Client: The target is a bacterial PIN domain-containing protein, with this sequence: MPDPHPLVLILDASCLLNLYATGRFGEILVVSLYRFAVADYVLDEEALFTLVRESFDGPLERAPVDLRPFIEDGLVEVMSVESTEEIATFVDLAIQIDDGEAITASLAAHRGCAVATDDRKARRVIAEQAPTVPLVSTLDLLSEWAEASQMSMSELKSVFAAMQTGASYVPGRRDPRFDWWVEVMQEEV

The starting design is a 94-residue minibinder: RRRRRRRDDDDDDDRDRFDDDDERRWFRKRFRKLEKLYDYYYEKLDETDDERYEEMLEEVYDLMLPYYEEFDDFDGDDDDDFRRFLRRRRRRRR

How does it sit on the target?

Consultant: The structures here are computed, and every verdict on binding comes from a predicted score for the interface, not a measurement. The binder's first helix lies across the target's nonpolar I87, F90, V91, A94 and I95 and extends to its D40, Y41, D44 and E45. Binder arginine and lysines form salt bridges with the target's D44, D92 and D99. The second helix meets the target from V81 to I87.

Client: The first step swaps the binder's Y40F. What does that tyrosine do, and how does the swap fare?

Consultant: It rests against the target's D40, Y41, D44 and E45, hydrogen bonding to D44 and the backbone of Y41. The swap is predicted to boost binding and is kept. F40 touches the same four residues without those bonds, while the binder's neighboring Y41 gains a hydrogen bond to target D40 and contact with S80. The ring seems to matter more than its hydroxyl here.

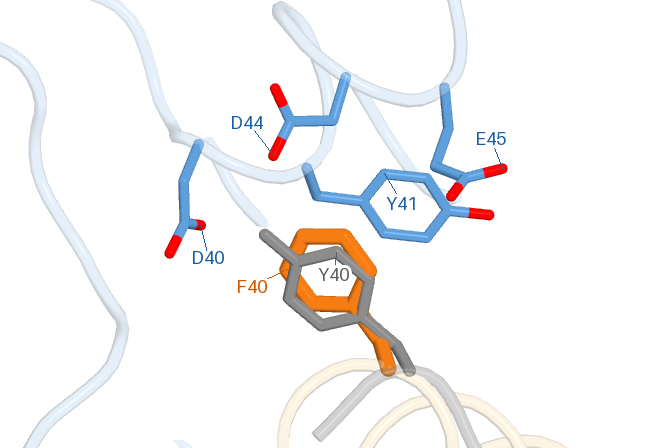
Y40F beside the target's D40, Y41, D44 and E45, with the old side chain gray, the new one orange and target residues blue. Dashes in these pictures mark polar contacts in a single prediction; the discussion ignores those that don't recur across predictions.

Client: What about D12R with E59M?

Consultant: Binder D12 has no lasting target contact; E59, on the second helix, hydrogen bonds to target T84, including its backbone. Predicted affinity is higher, so both swaps join the best design so far. R12 stays clear, while M59 lies along the target's E82, S83 and T84. Replacing a negative charge with a flexible nonpolar chain may suit this acidic surface, though neither swap is tested alone.

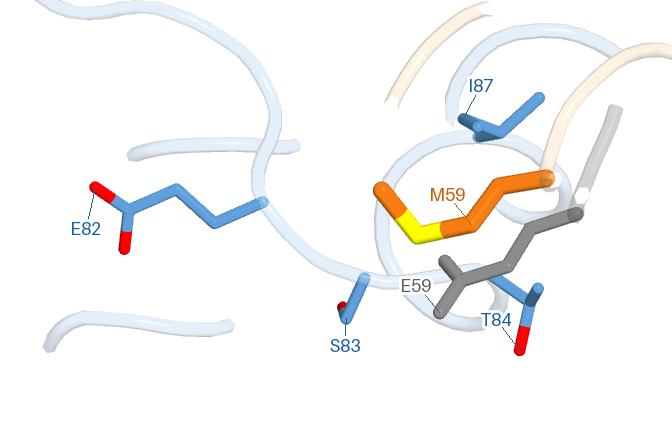
E59M with the target's E82, S83, T84 and I87.

Client: And reversing a charge with K29E?

Consultant: The binder's K29 only grazes target I95. Predicted binding is about level with the best design so far, and the swap is left out. E29 grazes I95 too, so this position seems too peripheral for its charge to count.

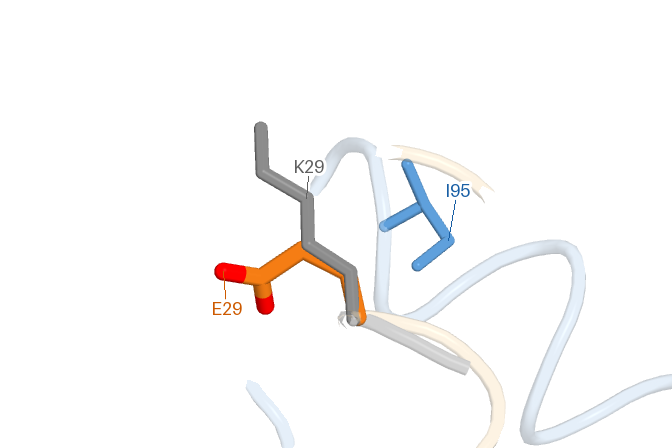
K29E near the target's I95.

Client: How does Y41L go in the binder?

Consultant: This first-helix tyrosine sits against the target's D40 and V81, hydrogen bonding to D40 and the V81 backbone. The result is a large predicted loss, so tyrosine stays. L41 makes no stable contact, and the binder's M56 and M59 lose touch with target S80 and T84, respectively. Leucine probably lacks both the reach and the polar tip to link these two parts of the target.

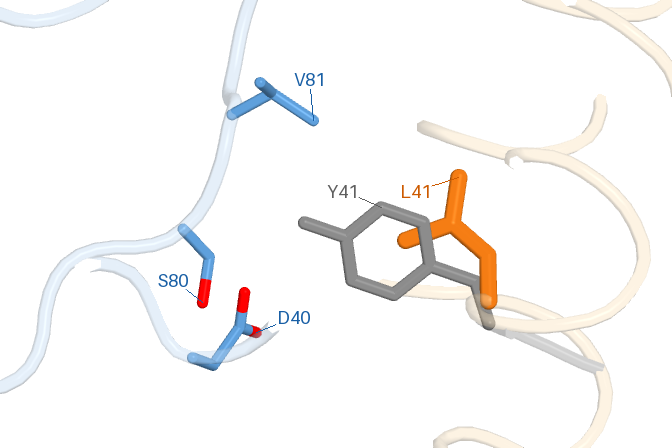
Y41L with the target's D40, S80 and V81.

Client: Suppose the binder takes Y41F, along with R30I.

Consultant: Y41 makes those same two hydrogen bonds, and binder R30 lies on the target's V91 and I95 with a salt bridge to D92. The pair is predicted to bind far worse and is dropped. I30 keeps the nonpolar contacts but loses the bridge; F41 touches only V81, without hydrogen bonds. Either missing polar interaction could be responsible, or both.

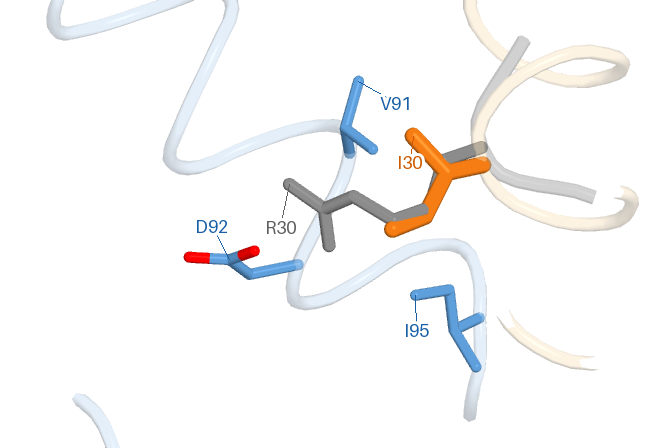
R30I with the target's V91, D92 and I95.

Client: What happens with K44M?

Consultant: The binder's K44 forms a salt bridge with the target's D44. This variant is far inferior by the score, so lysine remains. M44 still touches D44 but cannot pair with its charge, and binder Y41 loses its hydrogen bonds to target D40 and V81. The bridge may help hold this end of the helix in place.

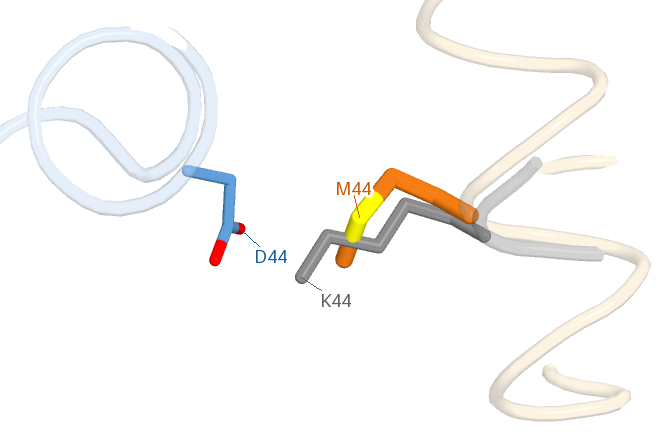
K44M beside the target's D44.

Client: And L37R?

Consultant: Binder L37 nestles against the target's I87 and F90. The swap is predicted to diminish binding sharply and is discarded. R37 keeps F90 and gains a salt bridge to target D99, but leaves I87, while binder F40 loses contact with target D40 and D44. An extra charge pair apparently cannot make up for disturbed packing in the middle of the interface.

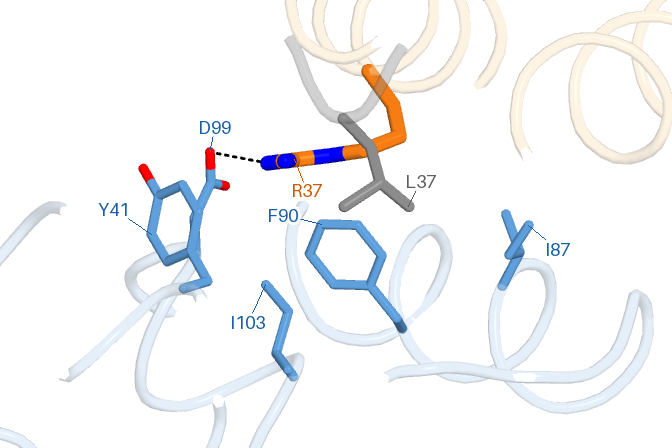
L37R with the target's Y41, I87, F90, D99 and I103.

Client: Where does R30A with F40L lead?

Consultant: Binder R30 covers the target's V91 and I95 and pairs with D92; F40 spans its D40, Y41, D44 and E45. Predicted affinity is lower, and neither swap is kept. A30 only brushes V91 and I95, L40 retains just target Y41 and E45, and the binder's own Y41 loses its hydrogen bonds. Both smaller side chains cover less, which may explain the loss, but their shares cannot be separated.

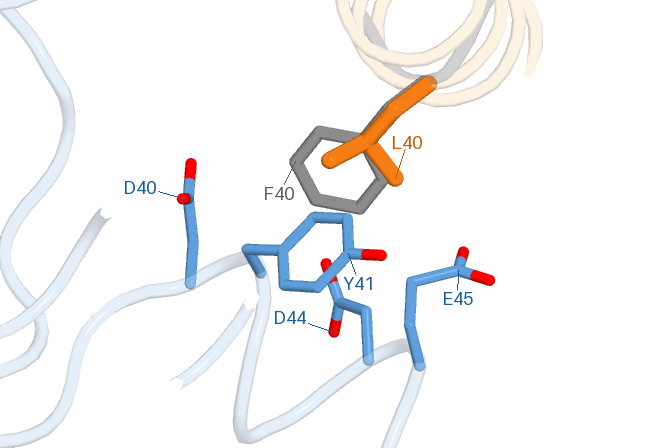
F40L with the target's D40, Y41, D44 and E45.

Client: What about two new rings, K33F and L63F?

Consultant: Binder K33 touches the target's V91 and A94 and forms a salt bridge with D99. L63, on the second helix, rests on target T84 and I87. Together the swaps give a large predicted loss and are set aside. F33 meets F90, A94 and D99 without a bridge, F63 shifts to I87 and A88, and binder L37 loses I87. The missing charge pair or the added bulk could be the cause.

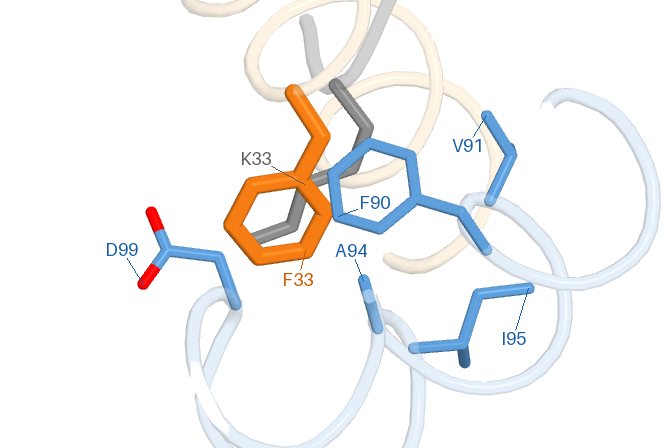
K33F with the target's F90, V91, A94, I95 and D99.

Client: And F40L together with Y41V?

Consultant: These adjacent binder rings cover the target's patch around D40, with the tyrosine also bonding to the V81 backbone. The design is predicted to bind much worse, so both rings stay. Neither L40 nor V41 holds a target contact, and the salt bridges from binder K36 to target D99 and binder K44 to target D44 disappear. This end of the helix seems to lose its grip.

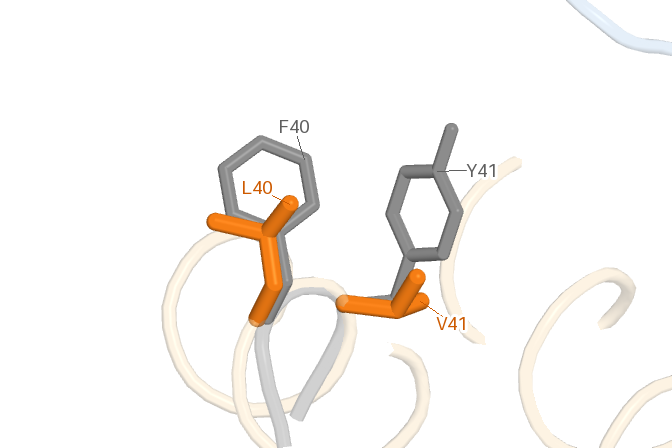
F40L and Y41V, with the old binder laid onto the new pose and no target residue close enough to draw.

Client: How about L63M alone?

Consultant: The binder's leucine contacts target T84 and I87. Predicted affinity is essentially unchanged, and the swap is not adopted. M63 keeps I87 and trades T84 for A88, suggesting that a flexible nonpolar chain of similar size serves about equally well.

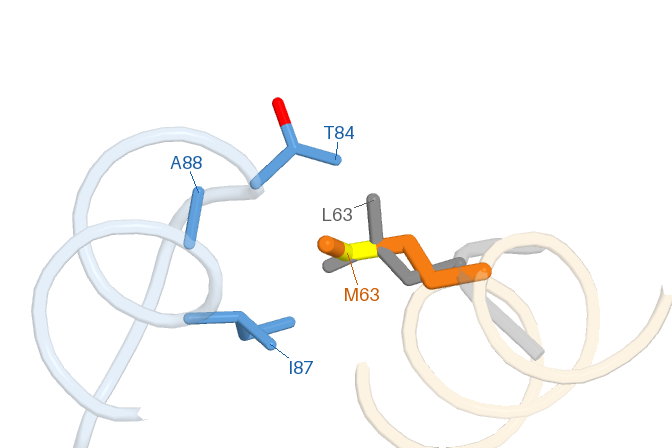
L63M with the target's T84, I87 and A88.

Client: What does M56I do?

Consultant: In the best design so far, binder M56 on the second helix touches target S80. The swap is superior by the score and is carried forward. I56 contacts target V81 instead. A compact, branched side chain may fit well against valine, though that is an inference: M56 also reaches V81 in some variants that show no predicted gain.

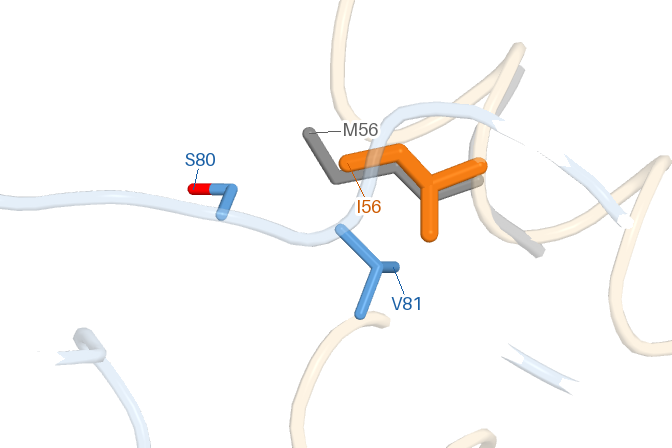
M56I with the target's S80 and V81.

Client: And R6E with F74I?

Consultant: Both are binder loop positions without persistent target contact. Predicted binding holds about steady, so the pair is left out. E6 and I74 also stay off the target, which probably explains the lack of effect.

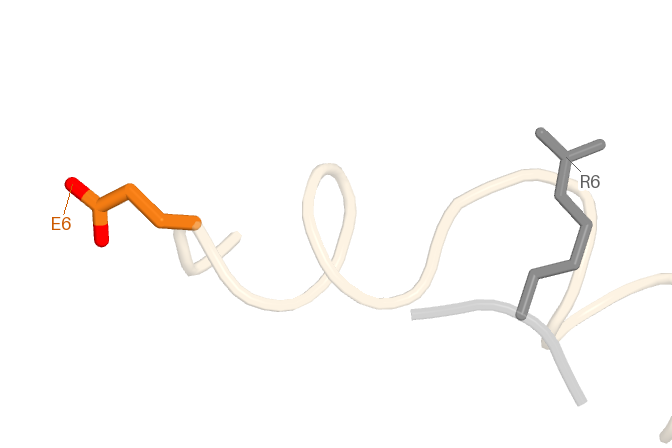
R6E, with the old binder laid onto the new pose and no target residue near enough to show.

Client: What about R6E by itself?

Consultant: The starting point is again the binder's loop arginine, with no regular target partner. The score hardly moves, and R6 stays. E6 finds no partner either, so the paired result is unlikely to hide two opposing effects.

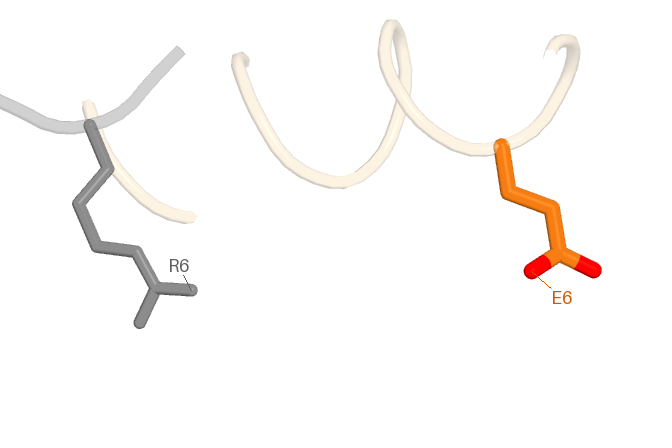
R6E alone, with the old binder overlaid on the new pose and no target residue within drawing range.

Client: How does W26H fare?

Consultant: Binder W26, on the first helix, leans on target I95. There is no clear predicted gain or loss, and tryptophan is retained. H26 has no lasting contact, so this bit of packing at the rim appears dispensable.

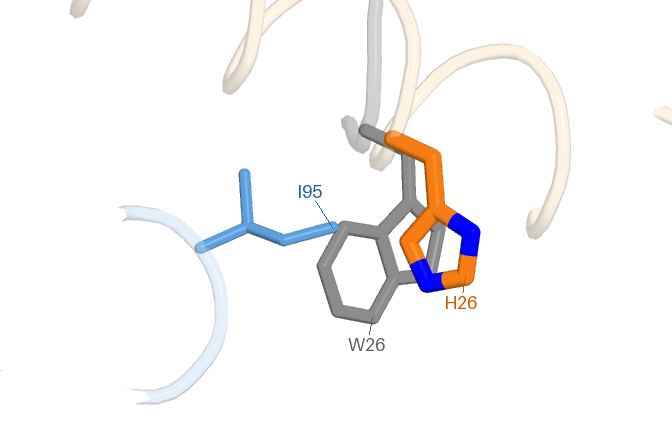
W26H near the target's I95.

Client: And D9R with D10M?

Consultant: These aspartates lie in a binder loop, with no stable hold on the target. The variant is predicted to bind about as well, and is not taken up. R9 and M10 make no stable contacts either. Binder E43 comes near the like-charged target E45, without an evident cost.

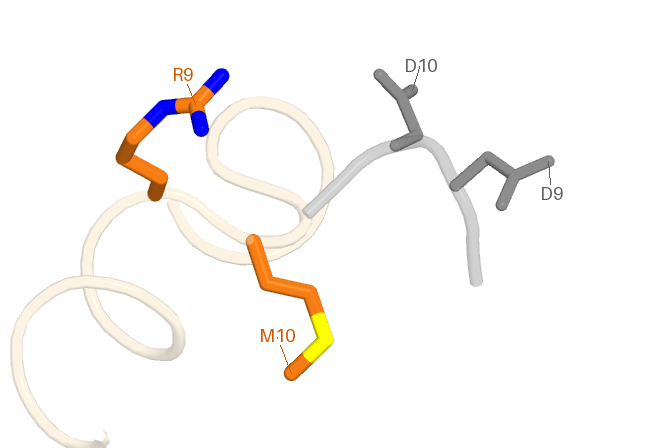
D9R and D10M, with the old binder laid onto the new pose and no target residue close enough to draw.

Client: What about R4S?

Consultant: Binder R4 is another loop residue with no steady partner on the target. Predicted affinity is about the same, so the best design so far stands. S4 is likewise unengaged, and the lost charge seems unimportant here.

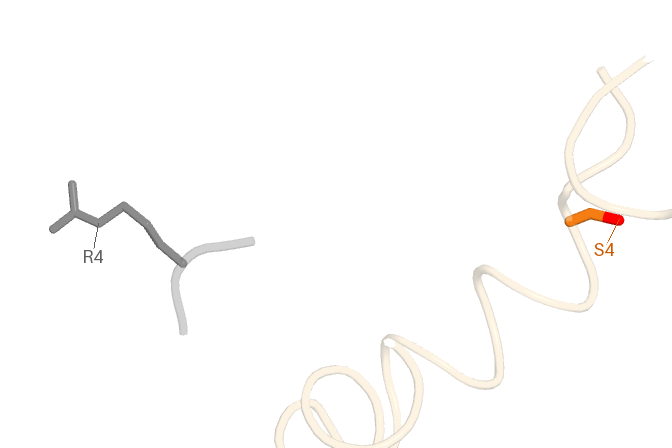
R4S, with the old binder overlaid on the new pose and no target residue near enough to show.

Client: Which design is best overall?

Consultant: The one carrying D12R, Y40F, M56I and E59M. It is predicted to bind far better than the start, with a confidently modelled interface. Its sequence is: RRRRRRRDDDDRDDRDRFDDDDERRWFRKRFRKLEKLYDFYYEKLDETDDERYEEILEMVYDLMLPYYEEFDDFDGDDDDDFRRFLRRRRRRRR

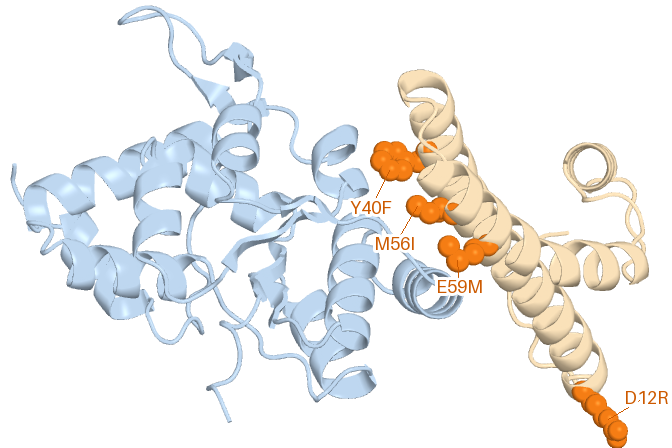
The whole final complex, with the target pale blue, the binder pale orange and side chains that differ from the start as orange spheres.

Client: So what does this target want from a binder?

Consultant: The predictions favor nonpolar packing bordered by well-placed polar groups. On the binder's first helix, that means leucine at 37 against target I87 and F90, phenylalanine at 40 over the patch from D40 to E45, and tyrosine at 41 to hydrogen bond with target D40 and the V81 backbone. They favor lysine at 44 facing target D44. Binder R30 and K33, paired with target D92 and D99, also look worth keeping, although they are only changed alongside other swaps.

On the second helix, the predictions favor isoleucine at 56 against target V81, probably methionine at 59 along E82 to T84, and leucine or methionine at 63 on I87. The swaps at binder 26 and 29 and in the loops make little predicted difference. What they argue against is shrinking the rings at 40 and 41, putting arginine at 37, or trading the salt-bridging residues for nonpolar ones.